The target was an ANTAR domain-containing protein from an unclassified Mesorhizobium.

Target sequence: MHHPHVESPDIAKNVDKLLAEHCTGLLSMKDAIAILRERTGTDRSDADLAGLITKKAAHLGIAIVSDMH

Starting minibinder sequence: SPEEEAQIRLFWIKVTAFALATNANEEFSPEEKRELIFIGMRNLYKRVRKPIRRNRKLARRLMREIFKKLGLPKDLQDLVIELYEEVVKEEESQ

Predicted starting complex, target first:
């Protein structure tokens, strides 16, 4: 049973890790989401993941490329 | 110098790409978009503060070049310019 109020610390940590791995370049949003799903098995929507990634990227000074087409 | 020009060019590429990505997310309010672009730009600017200070005219020219090359919409251009002026002013007051 999926519990929508429980934020997995695994997802947030994985986003931090993913962004740190790409801190010197440009990270594709589509690629970032795909990697995050592969690593965590998350079933959160692309929109939810994109929002989390964008917020964390801003605070880390990491650029994200919008390629969601 | 060519090295400083490259650093400033990369800064504008990153800021413009980030502004486009943040603006594309429909879950953010206009206020959240503005705040996130400001935060991201401020953090990116810290890496190029000295190159930009030494080359202010060049930095503005590269901004316009990158906005054109990446197709930044006019309303987002106006926002990014406003936020850039705020970031520069904030960093000069320190």
């Amino acid at each position: 049973m999926h519990h929508p109020h429980v934020e997995s610390p695994d997802i947030a940590k994985n986003v931090d890790k993913l962004l740190a791995e790409h801190c010197t370049g440009l990270l594709s949003m589509k690629d970032a989401i795909a990697i995050l799903r592969e690593r965590t098995g998350t079933d959160r929507s692309d929109a939810d993941l994109a929002g989390l990634i964008t917020k964390k990227a801003a605070h880390l000074g990491i650029a994200i490329v919008s390629d969601m087409h | 110098s060519p090295e400083e020009e490259a650093q400033i060019r990369l800064f504008w590429i990153k800021v413009t790409a980030f502004a486009l990505a943040t603006n594309a997310n429909e879950e953010f309010s206009p206020e959240e978009k503005r705040e996130l672009i400001f935060i991201g730009m401020r953090n990116l600017y810290k890496r190029v503060r000295k190159p930009i200070r030494r080359n202010r005219k060049l930095a503005r020219r590269l901004m316009r070049e990158i906005f054109k090359k990446l197709g930044l919409p006019k309303d987002l251009q106006d926002l990014v310019i406003e936020l850039y002026e705020e970031v520069v002013k904030e960093e000069e007051s320190q």

All structures and binding effects described here were computed, and would need confirming by experiment.

## Mutant 1: Leu44Tyr

Leu44, on the binder's second helix, rested against target Gly61. With Leu44Tyr, the binder was predicted to grip more loosely than the starting design, which remained the reference, meaning the best design so far.

The tyrosine reached on to target Ile62 and Ala63 and hydrogen-bonded to the Ile62 backbone. Binder Asn25 gained a backbone bond to target Ala47, and binder Asn43 a contact with Gly61. However, binder Arg47 lost its bonds to the backbone of target Leu60 and Gly61, and binder Phe18 left target Ala57. Accommodating the ring probably cost more than it returned.

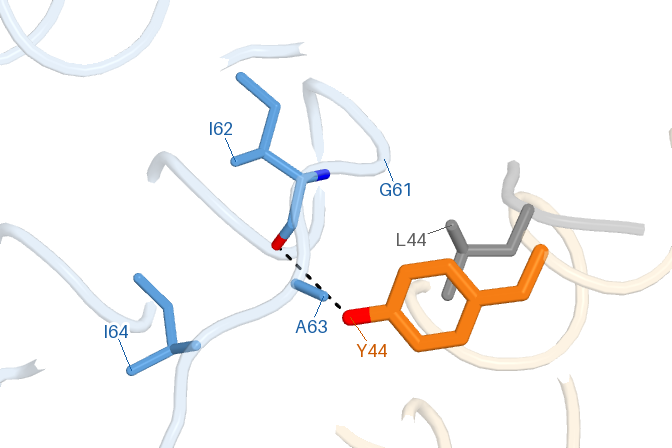
Leu44Tyr beside target Gly61 to Ile64, with the old side chain gray, the new one orange and the target blue. Here and below, any dashes link polar atoms that lie close in one sampled model; the text follows the consensus of the predictions, so the two can differ.

## Mutant 2: Ile39Tyr/Leu44Ser

Binder Ile39, also on the second helix, packed against target Ala58 and His59, while Leu44 covered Gly61. Ile39Tyr/Leu44Ser was expected to lower affinity sharply, and no reliable complex emerged. Tyrosine may have been too large for its spot, or serine too small and polar to replace leucine.

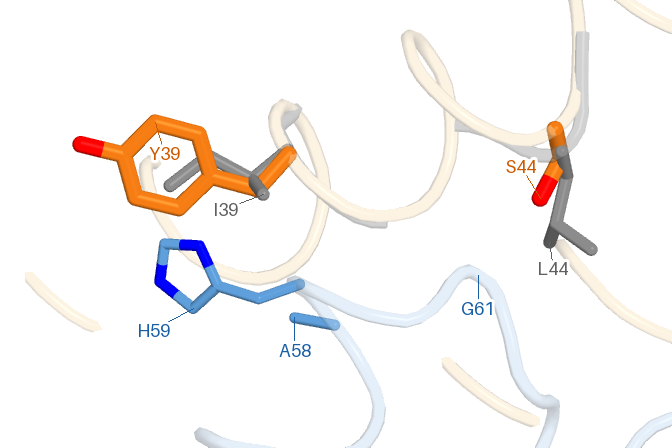
Ile39Tyr/Leu44Ser overlaid on the reference pose, with target Ala58, His59 and Gly61.

## Mutant 3: Asn25Lys/Leu36Ile

Asn25, in the loop between the binder's first two helices, grazed target Ala47, Ala50 and Gly51. Leu36, on the second helix, lay against target Lys55. The computed effect of Asn25Lys/Leu36Ile on binding was strongly unfavorable, leaving the binder's placement uncertain. Lysine brought a charge toward a nonpolar patch, and isoleucine branches closer to the backbone than leucine; either could have disturbed the fit.

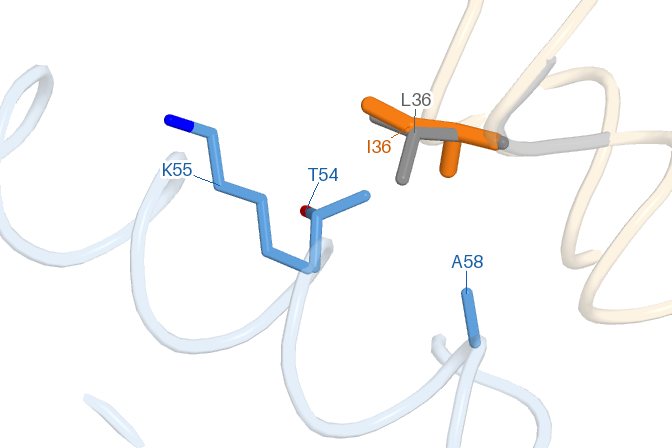
Leu36Ile superimposed on the reference pose, near target Thr54, Lys55 and Ala58.

## Mutant 4: Lys14Ala/Thr22Asp

On the binder's first helix, Lys14 touched target Ala63 and Thr22 touched target Thr54. Once Lys14Ala/Thr22Asp was made, the modelled grip was far looser than the reference's, with no convincing pose. Alanine may have fallen short of Ala63, and a carboxylate would be costly to bury against Thr54, but the two effects could not be separated.

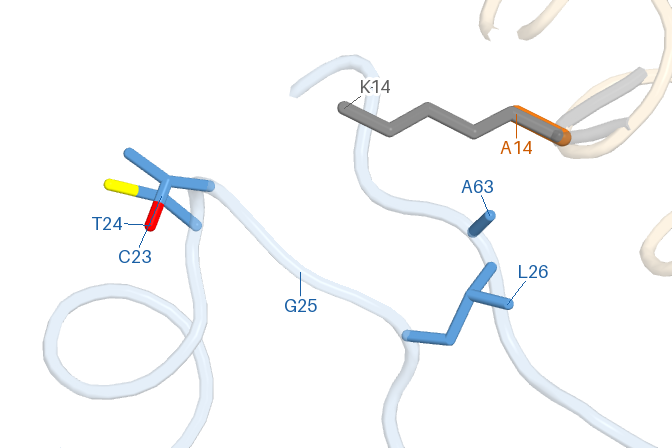
Lys14Ala placed on the reference pose, with target Cys23 to Leu26 and Ala63.

## Mutant 5: Gly40Leu/Leu44Trp

Binder Gly40 just brushed target Ala58, a helical turn from where Leu44 met Gly61. Gly40Leu/Leu44Trp was expected to reduce affinity greatly, and the binder could not be docked with any certainty. Both mutations added bulk to the same face of the second helix, which plausibly kept it from approaching the target.

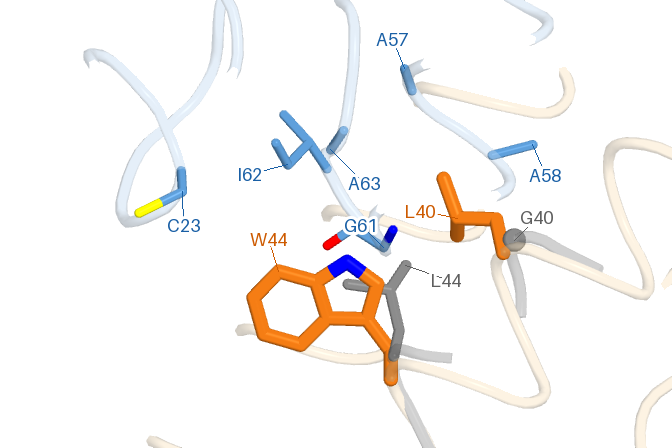
Gly40Leu/Leu44Trp overlaid on the reference pose, near target Ala57, Ala58 and Gly61 to Ala63.

## Mutant 6: Phe18Tyr

Phe18, on the binder's first helix, lay across Thr54, Ala57 and Ala58 of the target helix. The predicted effect of Phe18Tyr was strongly unfavorable.

The ring kept Thr54 and Ala58 and the residue gained a hydrogen bond to the Thr54 backbone, but the Ala57 contact disappeared. Since the only chemical difference was a hydroxyl, this site probably had little room for a polar addition, even with a bonding partner available.

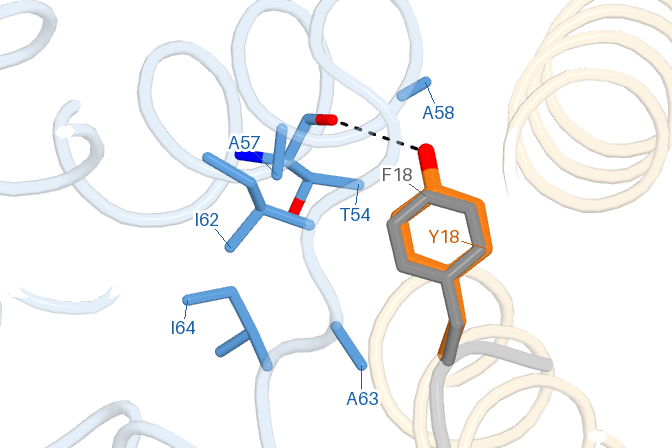
Phe18Tyr among target Thr54, Ala57, Ala58 and Ile62 to Ile64.

## Mutant 7: Ala21Arg/Asn43Gln

Binder Ala21, on the first helix, sat against target Ile64 and Ser66. Binder Asn43, on the second, hydrogen-bonded to the backbone of target Ala58 and His59. With Ala21Arg/Asn43Gln, the binder was predicted to hold on far more loosely, and its position was unresolved. Arginine may have crowded a snug site, or glutamine's extra methylene may have carried the amide past its backbone partners.

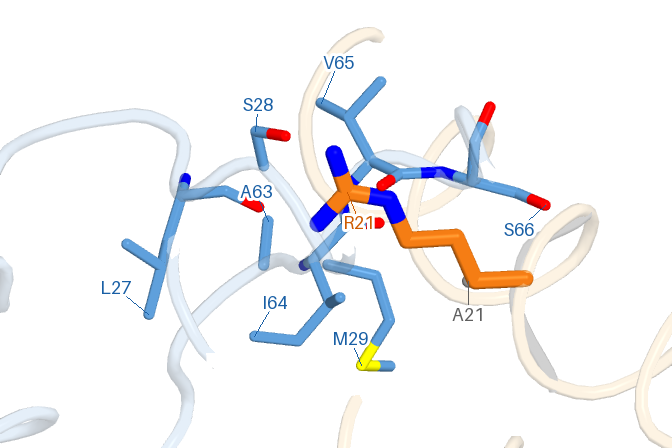
Ala21Arg superimposed on the reference pose, with target Leu27 to Met29 and Ala63 to Ser66.

## Mutant 8: Lys14Met/Phe28Ser

Binder Lys14 contacted target Ala63, and the binder's loop residue Phe28 covered target Gly51, Thr54 and Lys55. Lys14Met/Phe28Ser was expected to cut affinity steeply, and gave no dependable bound structure. Glycine leaves a hollow on a helix surface that a ring can fill and serine cannot. That made Phe28Ser the likelier cause, though the pair did not establish it.

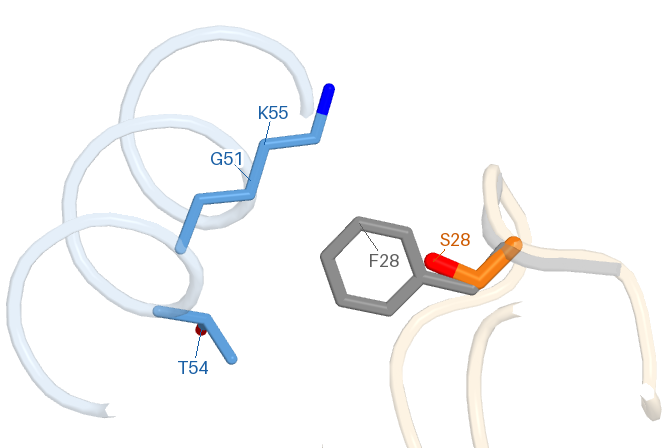
Phe28Ser placed on the reference pose, facing target Gly51, Thr54 and Lys55.

## Mutant 9: Gln7Leu/Leu44Met

Gln7, early in the binder's first helix, had no consistent target contact, while binder Leu44 touched Gly61. The computed effect of Gln7Leu/Leu44Met was favorable, so both mutations were carried into a new reference.

Leu7 likewise made no lasting contact. Met44 kept Gly61 and extended to target Ala63, without the losses seen with tyrosine. A slender, flexible side chain seemed to suit this target loop, although an indirect contribution from Leu7 could not be excluded.

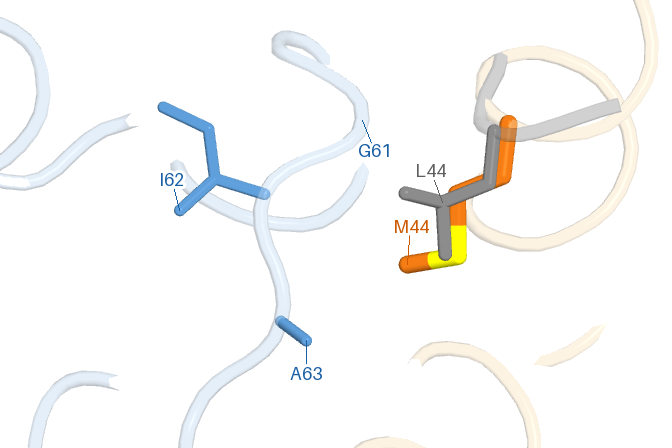
Leu44Met next to target Gly61, Ile62 and Ala63.

## Mutant 10: Lys14Leu/Leu36Phe

Binder Lys14 leaned on target Ala63, and binder Leu36 on target Lys55. After Lys14Leu/Leu36Phe, the predicted grip was much looser than that of the new reference, and no pose could be trusted. A rigid ring may have fitted poorly along Lys55, but there were no contacts to test that idea or to clear Leu14.

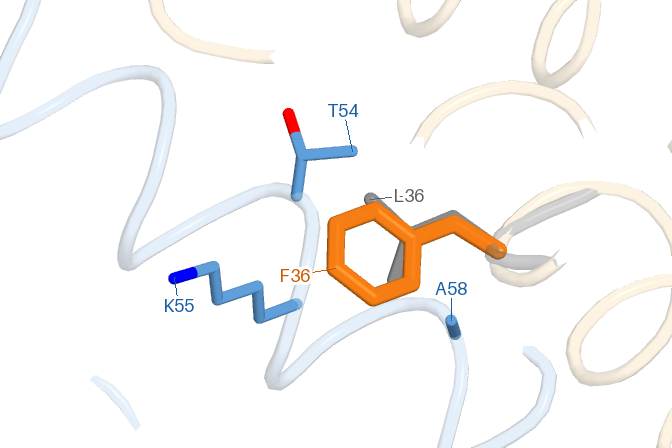
Leu36Phe overlaid on the reference pose, beside target Thr54, Lys55 and Ala58.

## Mutant 11: Phe28Asp

Binder Phe28 spread over target Gly51, Thr54 and Lys55. Phe28Asp alone was expected to lower affinity drastically, and the model no longer settled on a complex. Aspartate might in principle pair with Lys55, but that apparently could not replace the ring's nonpolar surface. This strengthened the suspicion raised by the earlier serine at this position.

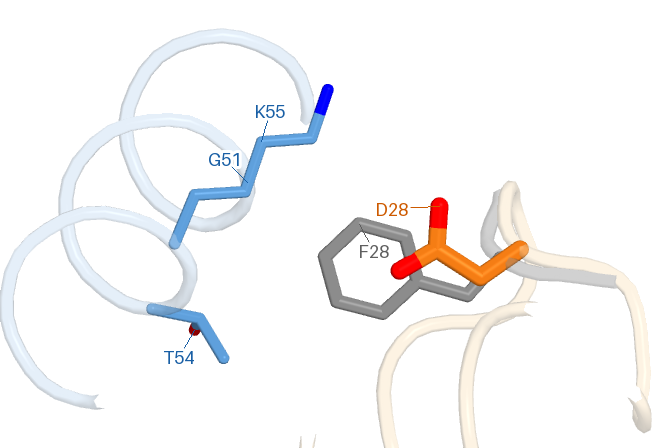
Phe28Asp superimposed on the reference pose, with target Gly51, Thr54 and Lys55.

## Mutant 12: Asn25Tyr/Phe28Ser

In the binder's loop, Asn25 skimmed target Ala47, Ala50 and Gly51, while Phe28 packed over Gly51, Thr54 and Lys55. The modelled effect of Asn25Tyr/Phe28Ser was highly unfavorable, with the binding arrangement left in doubt. An aromatic ring at 25 evidently did not compensate for removing the one at 28, though its own effect remained unknown.

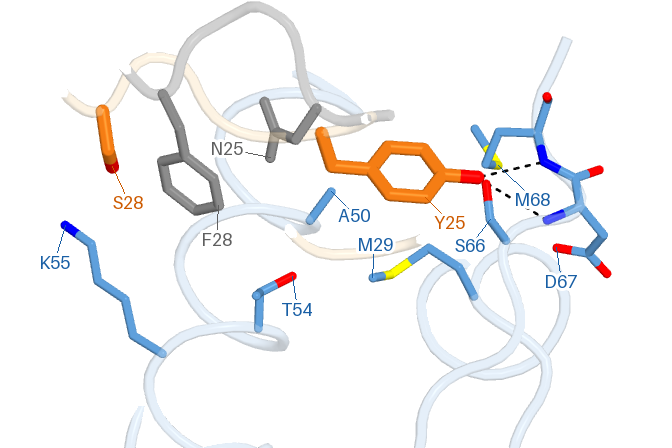
Asn25Tyr/Phe28Ser with target Met29, Ala50, Thr54, Lys55 and Ser66 to Met68.

## Mutant 13: Ala21Tyr

In the current reference, binder Ala21 touched target Ser66. With Ala21Tyr, the binder was predicted to grip far less tightly.

The tyrosine kept Ser66 and added target Met29 and Thr54, but other binder residues paid for it: Phe18 lost Ala57, Thr22 lost Thr54 and Phe28 lost Lys55. The ring probably acted as a wedge between the proteins. Together with the earlier arginine, it suggested that position 21 needed to stay small.

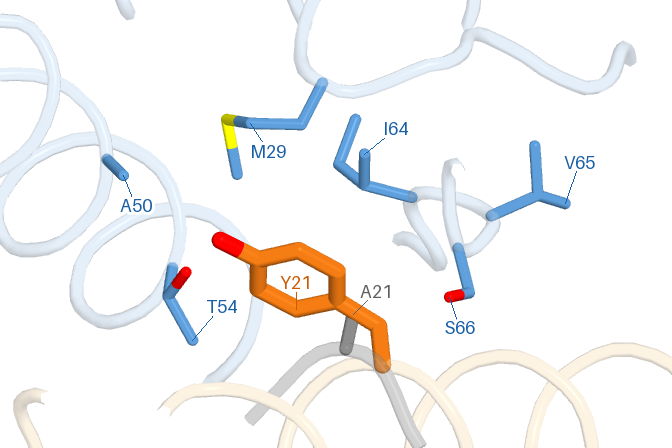
Ala21Tyr amid target Met29, Ala50, Thr54 and Ile64 to Ser66.

## Mutant 14: Thr22Val/Leu36His

Binder Thr22 rested on target Thr54, and binder Leu36 on target Lys55. Thr22Val/Leu36His was expected to weaken affinity severely, and yielded no credible pose. Valine nearly matches threonine in shape but lacks its hydroxyl, while histidine is more polar than leucine and may have suited the lysine's aliphatic stem poorly. Neither change was tested alone.

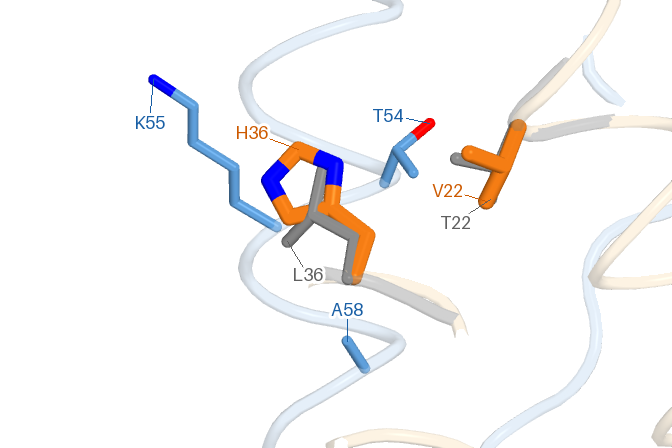
Thr22Val/Leu36His placed on the reference pose, near target Thr54, Lys55 and Ala58.

## Mutant 15: Lys14Asn/Glu27Gln

Binder Lys14 touched target Ala63. Glu27, in the binder's loop, packed against target Ala47, with its negative charge close to that of target Asp48. The predicted effect of Lys14Asn/Glu27Gln was favorable, and this mutant became the reference.

Asn14 retained Ala63, which binder Phe18 now reached too. Gln27 stayed on Ala47 and hydrogen-bonded to Asp48. Replacing a repulsion with a hydrogen bond was a plausible source of the gain, but the change at 14 may have shared in it.

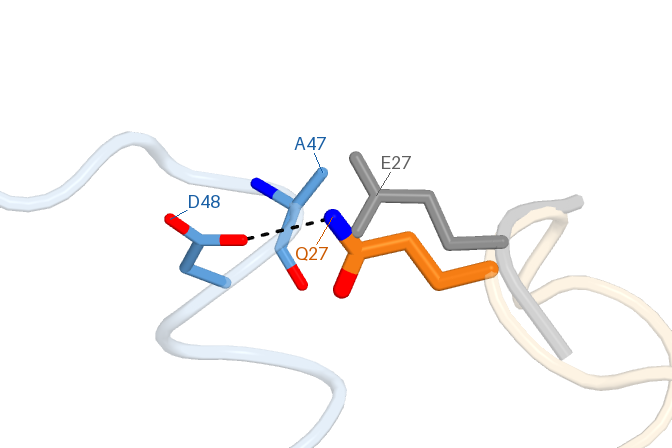
Glu27Gln beside target Ala47 and Asp48.

## Mutant 16: Gln27Arg/Ile39Ala

Binder Gln27 contacted target Ala47 and bonded to Asp48, while binder Ile39 packed on Ala58 and His59. Once Gln27Arg/Ile39Ala was made, the computed grip was far looser than the reference's.

Arg27 kept Ala47 and formed a salt bridge with Asp48. Ala39, however, lost His59 and only grazed Ala58, and binder Phe28 came off Lys55. The lost packing probably outweighed the charge pair, so arginine's own merit remained open.

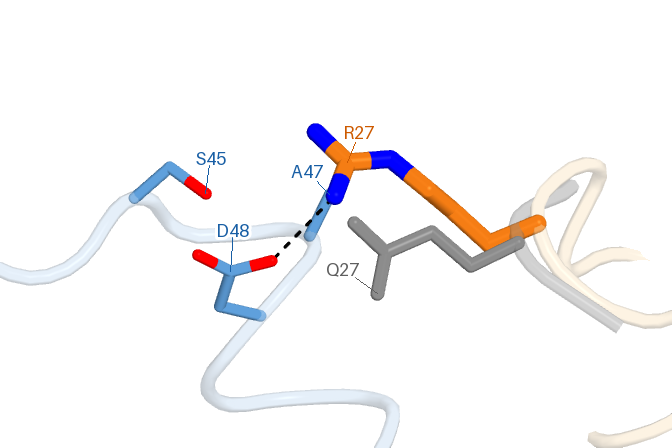
Gln27Arg near target Ser45, Ala47 and Asp48.

## Mutant 17: Asn25Leu

Binder Asn25 made only glancing contact with target Ala47, Ala50, Gly51 and Thr54. Asn25Leu was expected to raise affinity, and it was kept as the new reference.

Leu25 packed against Ala50 and Thr54. Their methyl groups offered a surface that presumably suited an aliphatic side chain better than an amide. The lysine and tyrosine tried here were charged or bulkier, and each had come with a second mutation.

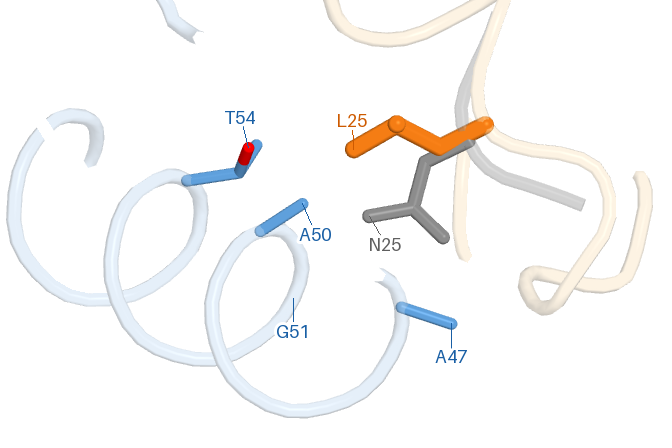
Asn25Leu facing target Ala47, Ala50, Gly51 and Thr54.

## What the target wanted

The best design carried Gln7Leu/Lys14Asn/Asn25Leu/Glu27Gln/Leu44Met. It was predicted to bind far better than the starting design, with a confidently modelled interface.

Final sequence: SPEEEALIRLFWINVTAFALATNALEQFSPEEKRELIFIGMRNMYKRVRKPIRRNRKLARRLMREIFKKLGLPKDLQDLVIELYEEVVKEEESQ

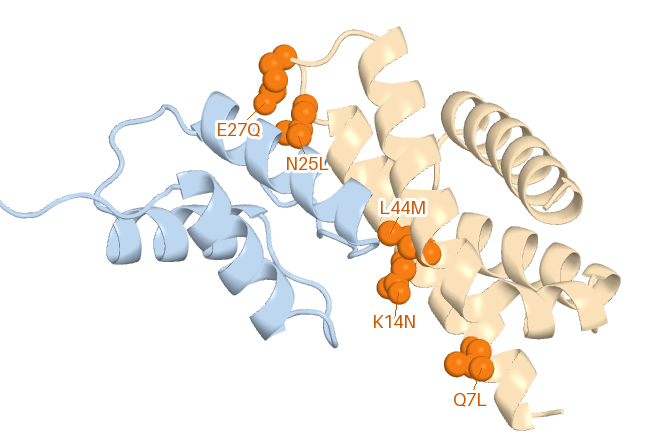
The whole final complex, with the target pale blue, the binder pale orange and side chains that differ from the start as orange spheres.

The predictions favored close nonpolar packing along the target helix from Ala47 to Leu60 and the loop beyond it. Binder Phe18 covered Thr54, Ala57, Ala58 and Ala63, and Phe28 covered Gly51, Thr54 and Lys55; single mutations at either were predicted to be very costly. Leu25 added aliphatic contact with Ala50 and Thr54, flexible Met44 followed Gly61 to Ala63, and small Ala21 fitted against Ser66. Binder Thr22, Leu36 and Ile39 completed the packing on Thr54, Lys55 and Ala58 with His59, respectively, though the case for keeping them rested on double mutants.

Among polar contacts, the favored design kept binder Asn43 bonded to the backbone of Ala58 and His59, and Arg47 to that of Gly61. It had neutral amides at 14, against Ala63, and at 27, near Asp48. In the final model Gln27 bonded to the Ala47 backbone instead of Asp48, so removing the negative charge may have mattered more than any particular bond.

The predictions argued against large side chains at 21, rings at 44, a hydroxyl on Phe18, small polar replacements for Phe28 and, more tentatively, added bulk at 40 or an acid at 27. New hydrogen bonds and salt bridges did not rescue mutants that gave up existing packing.